The target was a zinc ribbon domain-containing protein.

Target sequence: MKNIKNKIETIKNDIIKVNNKEYKDIFNNILSVLDDLSKVTEELIVRQESLEENIQYLDEDVTGLQDELFEEVTIEDLIEMDDEFVEINCKNCNKSLFVEKESIDNNKNIPCPFCHNDAI

Starting nanobody, numbered sequentially rather than by an antibody scheme: QWQLVESGGGLVQAGGSLRLSCTASYFPLRNLDVGWYRQTAGNEREWVAYIESGGTTDYADSVKGRFTISRDNAKNTVYLQMNSLKPEDTAVYYCAALKFYRGPPVYMRLYWGQGTPVTVSS

Computed backbone of the complex, before any changes:
């Protein structure tokens, strides 16, 4: 595993040997940029871990809301659903349901939630 | 990004047992209905077992008493325990997760897995 901090320290020690002030100033500026990038990378790693925790927390919240609210559909949801859903009648039990268009387009088999057999 | 993945299939002798798993990634199964289905080549997909979000189960007559469907919400997984397997149980087994939107009429979104093959030898 690479150790960026160790490599930066090695370069820092090598720069001490440079006698030309202009070169030394340029190399120190480059080191400052590398230090800043290393810090940003560490912050990104910590942020990624925090986002992973937030995703887990949101998953738990969604589960809890589904338990309590139990799928109330807003007027806006109904309008959007009508554009993306197709009405079918189960060939086995004759009950009506709306199925997402993508599900019908991508699958031959649509389970009926009432009788469990193929609805089409 | 949403995935539903079956596992636990394989080759088993008649009278043996297998446990299939159906695990969801990037969406919770907790409040969804889940069904197990099976299919042999050239035939329509057959319903096997169903578990509602509230825990109520139902089974096809051909597997009743031998198969048990169960749910582990902590692992985001639904299981199918298959006991006393017969050569007739040979098929590719699929899980489906069904998400419902409340309201008349019923609106449904469907997730299928890719299937796991089960072979029961004589």
């Amino acid at each position: 595993m690479k150790n960026i901090k160790n490599k930066i320290e090695t370069i820092k020690n090598d720069i001490i040997k440079v006698n030309n002030k202009e070169y030394k100033d340029i190399f120190n500026n480059i080191l400052s940029v590398l230090d800043d990038l290393s810090k940003v990378t560490e912050e990104l790693i910590v942020r990624q871990e925090s986002l992973e925790e937030n995703i887990q927390y949101l998953d738990e919240d969604v589960t809890g809301l589904q338990d309590e609210l139990f799928e109330e559909v807003t007027i806006e949801d109904l309008i959007e659903m009508d554009d993306e859903f197709v009405e079918i009648n189960c060939k086995n039990c004759n009950k009506s349901l709306f199925v997402e268009k993508e599900s019908i387009d991508n699958n031959k088999n649509i389970p009926c939630p009432f009788c469990h057999n193929d609805a089409i | 990004q949403w995935q539903l993945v079956e596992s636990g299939g394989g080759l088993v002798q008649a009278g043996g047992s297998l446990r299939l798993s159906c695990t969801a990634s990037y969406f919770p199964l907790r409040n969804l209905d889940v069904g197990w289905y099976r299919q042999t080549a050239g035939n329509e997909r057959e319903w096997v077992a169903y578990i509602e979000s509230g825990g109520t189960t139902d089974y096809a007559d051909s597997v009743k008493g031998r198969f048990t469907i169960s749910r582990d919400n902590a692992k985001n997984t639904v299981y199918l325990q298959m006991n006393s397997l017969k050569p007739e149980d040979t098929a590719v087994y699929y899980c489906a997760a069904l998400k419902f939107y409340r309201g008349p009429p019923v609106y449904m979104r469907l997730y299928w897995g890719q299937g796991t093959p089960v072979t029961v030898s004589s």

All structures and binding effects described here were computed, and none was measured.

## Round 1: R30Y

The R30Y variant was predicted to bind about as strongly as the starting design. The edit traded a positive charge in CDR1 for an aromatic ring, but neither nanobody could be placed reliably on the target. The start remained the working design.

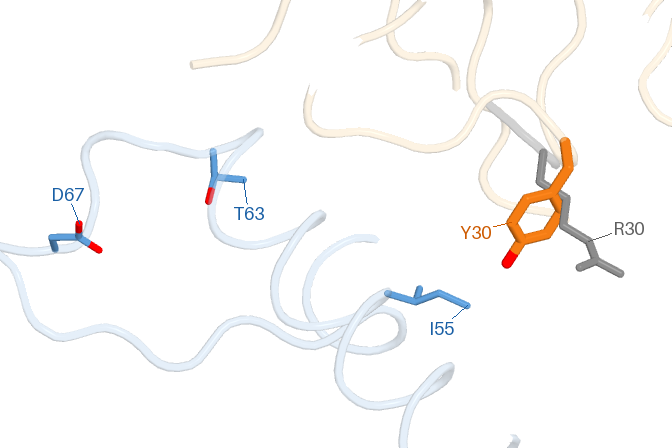
R30Y near target I55, T63 and D67, with the old side chain gray, the new one orange and the target's residues blue. Here and below, any dashes link polar atoms that lie close in one sampled model; the text goes by what most predictions agree on, which may be fewer bonds.

## Round 2: N31H

The N31H variant's affinity was estimated to be close to that of the working design. An imidazole in place of this CDR1 amide left the binding arrangement uncertain, and the edit was dropped.

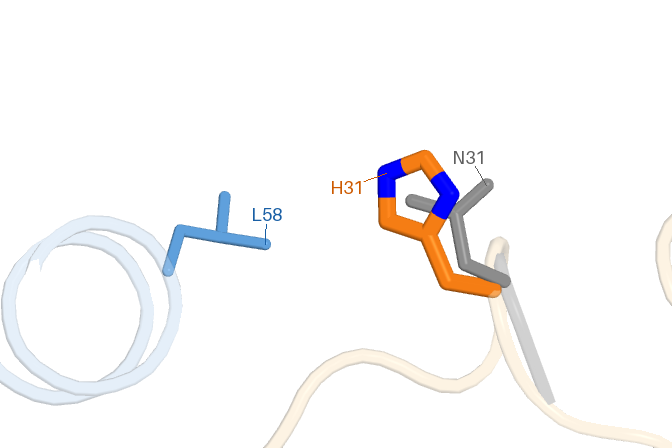
N31H and target L58, with the old binder laid onto the new pose.

## Round 3: N31Q

According to the model, N31Q likely had little effect on binding. Glutamine kept the amide and lengthened its reach by one carbon, yet there were still no dependable contacts to interpret. The binder kept N31.

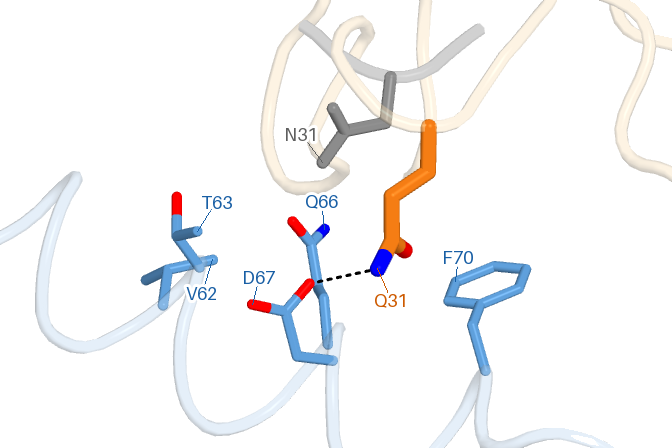
N31Q with target V62, T63, Q66, D67 and F70.

## Round 4: K99D

Next came K99D. It helped predicted binding and entered the working design.

Replacing a long, positive CDR3 side chain with a short, negative one gave the nanobody a credible pose, in which D99 lay against target I75. Size or charge may have made lysine a poor fit, but that contact alone did not explain the gain.

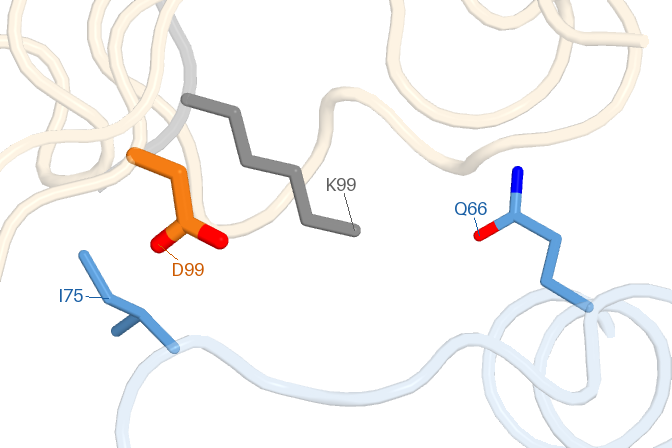
K99D with target Q66 and I75.

## Round 5: L98I/R109A

The L98I/R109A variant was predicted to bind far less strongly than the working design and was discarded.

In CDR3, L98 had rested on target P111 and P113. Binder R109 had hydrogen-bonded to the backbone of target V73 and lain along target L78 and E100. After the edits, the pose became unreliable. Alanine lacked arginine's reach and hydrogen-bond donors, while isoleucine's branch near the backbone may have fitted the prolines poorly. Either edit, or both, could have caused the loss.

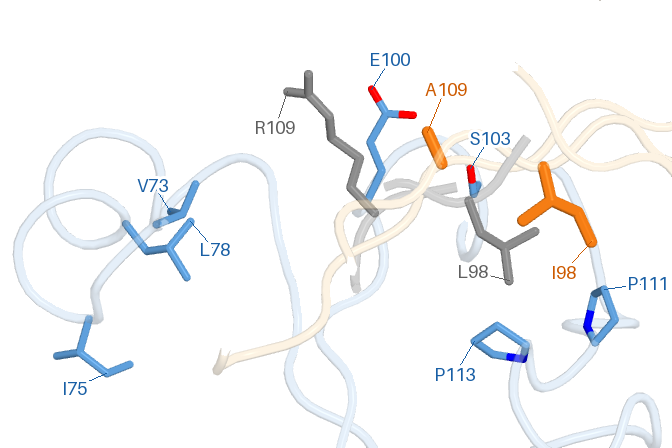
L98I/R109A with target V73, I75, L78, E100, S103, P111 and P113.

## Round 6: Y26F

The Y26F variant's estimated affinity was close to the working design's. Both rings only grazed target F70, suggesting that this CDR1 hydroxyl contributed little. Elsewhere, binder P28 met target E72, while binder E44 approached the likewise negative target D118. The edit was not kept.

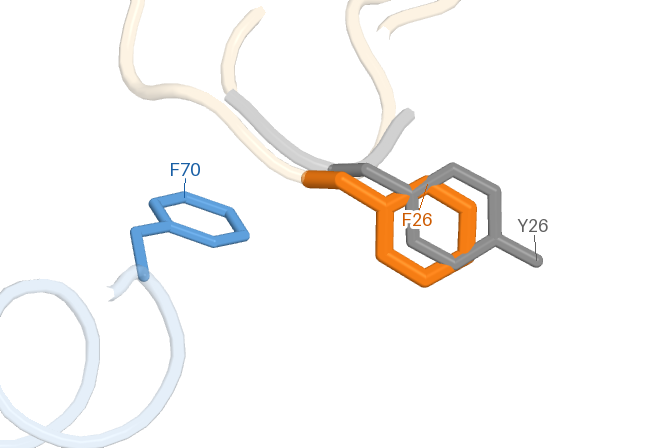
Y26F beside target F70.

## Round 7: Y26G/M108V

By the model's account, Y26G/M108V likely diminished binding, so the working design stood.

Binder Y26 had only brushed target F70. M108, in CDR3, had been much more engaged: its side chain met target L97, V99 and P113, and its backbone hydrogen-bonded to those of target F98 and E100. The variant had no trustworthy pose. Glycine may have loosened CDR1, or valine may have filled the hydrophobic patch less well, and this round could not separate the two.

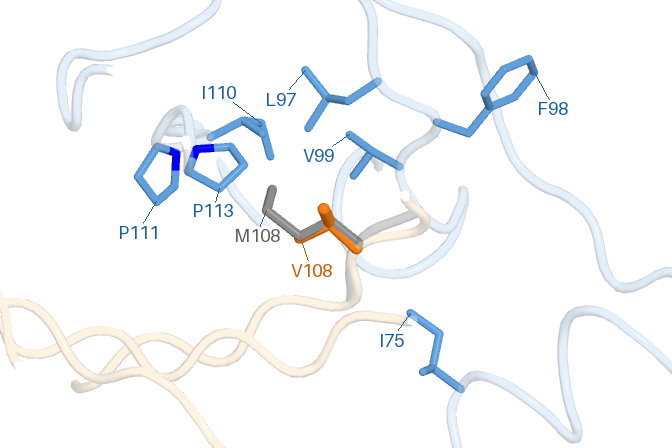
M108V near target L97, F98, V99 and P113, with the variant laid onto the earlier design's pose.

## Round 8: M108L

Consider M108L. It left predicted binding about the same and was not adopted.

Leucine preserved the backbone bonds to target F98 and E100 and the packing against V99, but no longer reached target L97 or P113. The salt bridge between binder R30 and target D67 also disappeared. The backbone pairing may have mattered more here than methionine's exact shape.

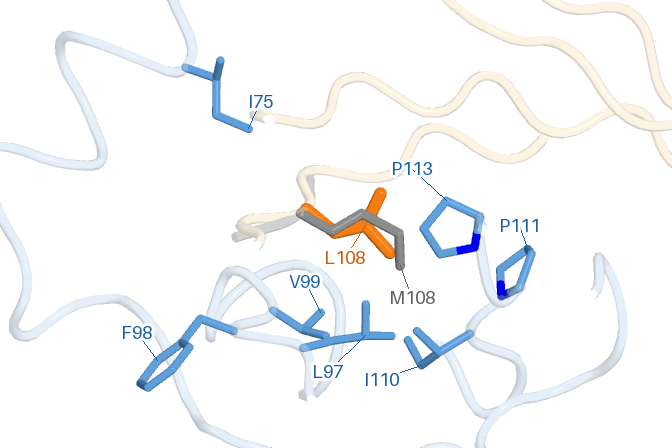
M108L among target I75, L97, F98, V99, I110, P111 and P113.

## Round 9: Y50F/Y107L

The Y50F/Y107L variant was expected to bind less strongly, and neither edit was retained.

Y50 in CDR2 had leaned on target H116, while Y107 in CDR3 had nestled against target I79, F85 and F98. With both changed, the nanobody's placement became uncertain. A broad ring plausibly covered that hydrophobic cluster better than leucine could, although the loss of the Y50 hydroxyl could also have been responsible.

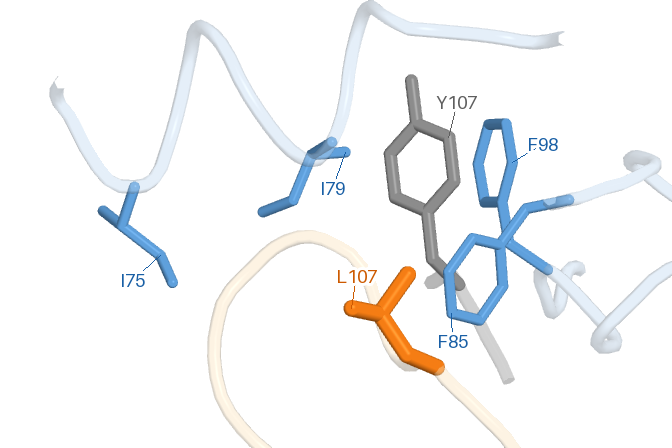
Y107L with target I75, I79, F85 and F98.

## Round 10: R30Y/F100V

The R30Y/F100V variant's affinity was estimated to be far higher than that of the working design, which it replaced.

Binder R30 had touched target T63, hydrogen-bonded to Q66 and formed a salt bridge with D67. Y30 made only a hydrogen bond to target D67. In CDR3, V100 sat against target P113, as phenylalanine had. New contacts joined binder W2 to target E72 and binder Y101 to target I75. The smaller valine may have let the loop settle closer, but this pair alone could not assign the credit.

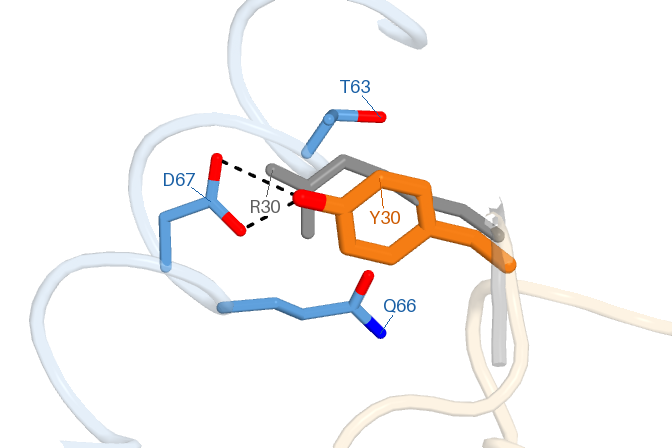
R30Y with target T63, Q66 and D67.

## Round 11: Y30R

The model suggested that Y30R had little effect on binding. Arginine restored the salt bridge to target D67 in place of tyrosine's hydrogen bond, and the working design kept Y30.

This reversal served as a control. The predicted gain survived with arginine back in place, which pointed to F100V as its main source.

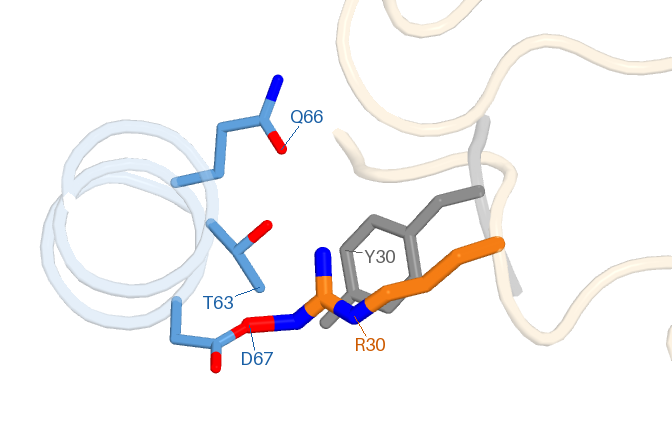
Y30R with target T63, Q66 and D67.

## Round 12: P28T/M108V

Now take P28T/M108V. The pair made no clear difference to predicted binding and was set aside.

In CDR1, threonine contacted target F70 as proline had. Binder V108 kept the backbone pairing and the packing against target L97 and P113, but lost target V99. Binder W47, D58 and L110 gained contacts with target N117, H116 and N107, respectively, while binder W2, V106 and L110 lost theirs with target E72, L97 and S103.

Valine's acceptability here cast suspicion on Y26G in round 7, though the surrounding sequence had changed since then.

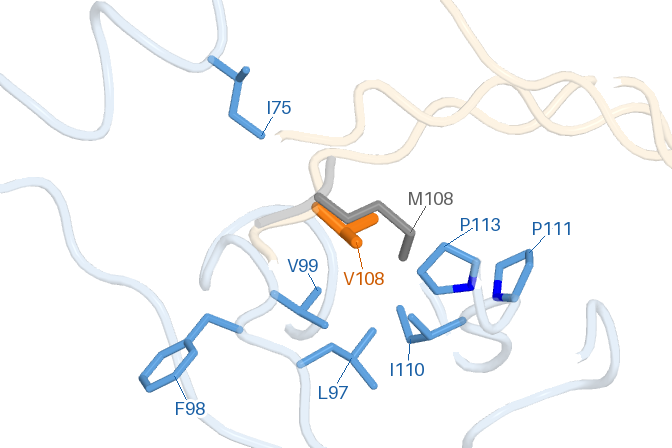
M108V among target I75, L97, F98, V99, I110, P111 and P113.

## Round 13: R102K

The R102K variant probably bound about as strongly, according to the prediction. This CDR3 arginine had only skimmed target P113, and lysine kept the charge without making any lasting contact, as suited a peripheral position. The binder retained R102.

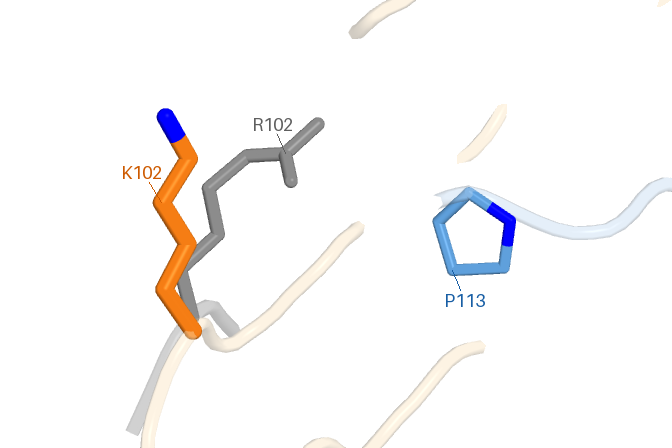
R102K near target P113.

## Round 14: Y26L/M108I

The Y26L/M108I variant's affinity was computed to be near that of the working design, which stayed unchanged.

Binder L26 gave up tyrosine's faint contacts with target F70 and E72. Binder I108 reproduced methionine's packing and backbone bonds, again suggesting room for different aliphatic shapes. Binder W47 reached target N117 and binder D58 hydrogen-bonded to target H116, while binder V106 lost its contact with target L97.

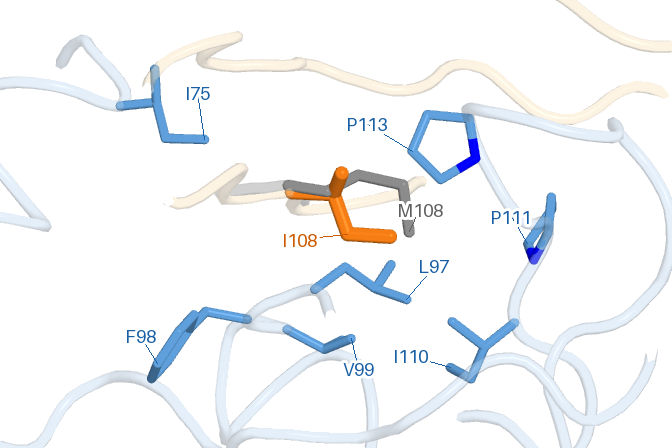
M108I among target I75, L97, F98, V99, I110, P111 and P113.

## Round 15: V100I/R109K

From what the model showed, V100I/R109K likely enhanced binding, and both edits were carried forward.

Binder I100 remained against target P113. Binder K109 kept the hydrogen bond to the backbone of target V73 and the contact with E100, lost target L78, and gained a salt bridge to target E72. Elsewhere, binder F27 met target E72 and binder Y107 met target I75, while binder L110 no longer packed against target S103.

Binder D99 also gained a hydrogen bond to the backbone of target I75. That residue began a helix, where exposed backbone NH groups often suit aspartate. This bond and the new salt bridge may both have helped, but neither edit was tested alone.

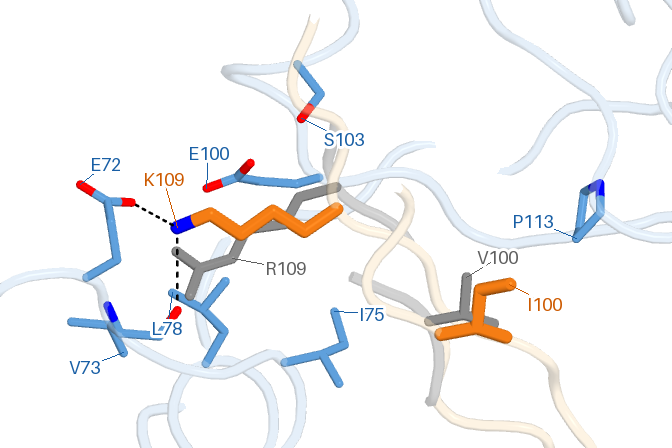
V100I/R109K with target E72, V73, I75, L78, E100, S103 and P113.

## What the predictions favored

The best design overall carried R30Y/K99D/V100I/R109K. It was predicted to bind far better than the start, with moderate confidence in its modelled interface.

Final sequence: QWQLVESGGGLVQAGGSLRLSCTASYFPLYNLDVGWYRQTAGNEREWVAYIESGGTTDYADSVKGRFTISRDNAKNTVYLQMNSLKPEDTAVYYCAALDIYRGPPVYMKLYWGQGTPVTVSS

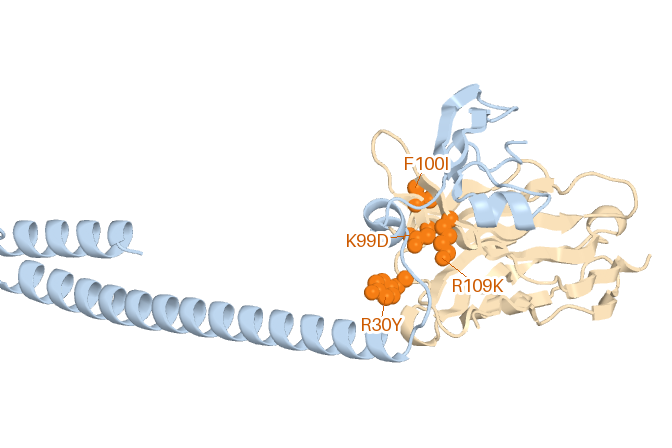
The final complex, with the target pale blue, the binder pale orange and the side chains that differ from the start as orange spheres.

The predictions favored an interface carried by CDR3. The backbones of binder V106 and M108 paired with the target strand at F98 and E100, and position 108 accepted methionine, leucine, isoleucine or, in one background, valine. Binder Y101 and Y107 covered the hydrophobic surface around target I75 and I79, while binder L98 and framework residues Y37 and W112 gathered around target P111.

The clearest preferences in the binder were aspartate over lysine at 99, beside target I75, and a branched aliphatic residue over phenylalanine at 100, against target P113. At 109, a long, positive side chain able to reach the backbone of target V73 appeared suitable. Binder positions 30 and 102 were more forgiving.

The combinations to avoid were L98I/R109A, Y50F/Y107L and Y26G/M108V, each of which lowered predicted binding and left the pose uncertain.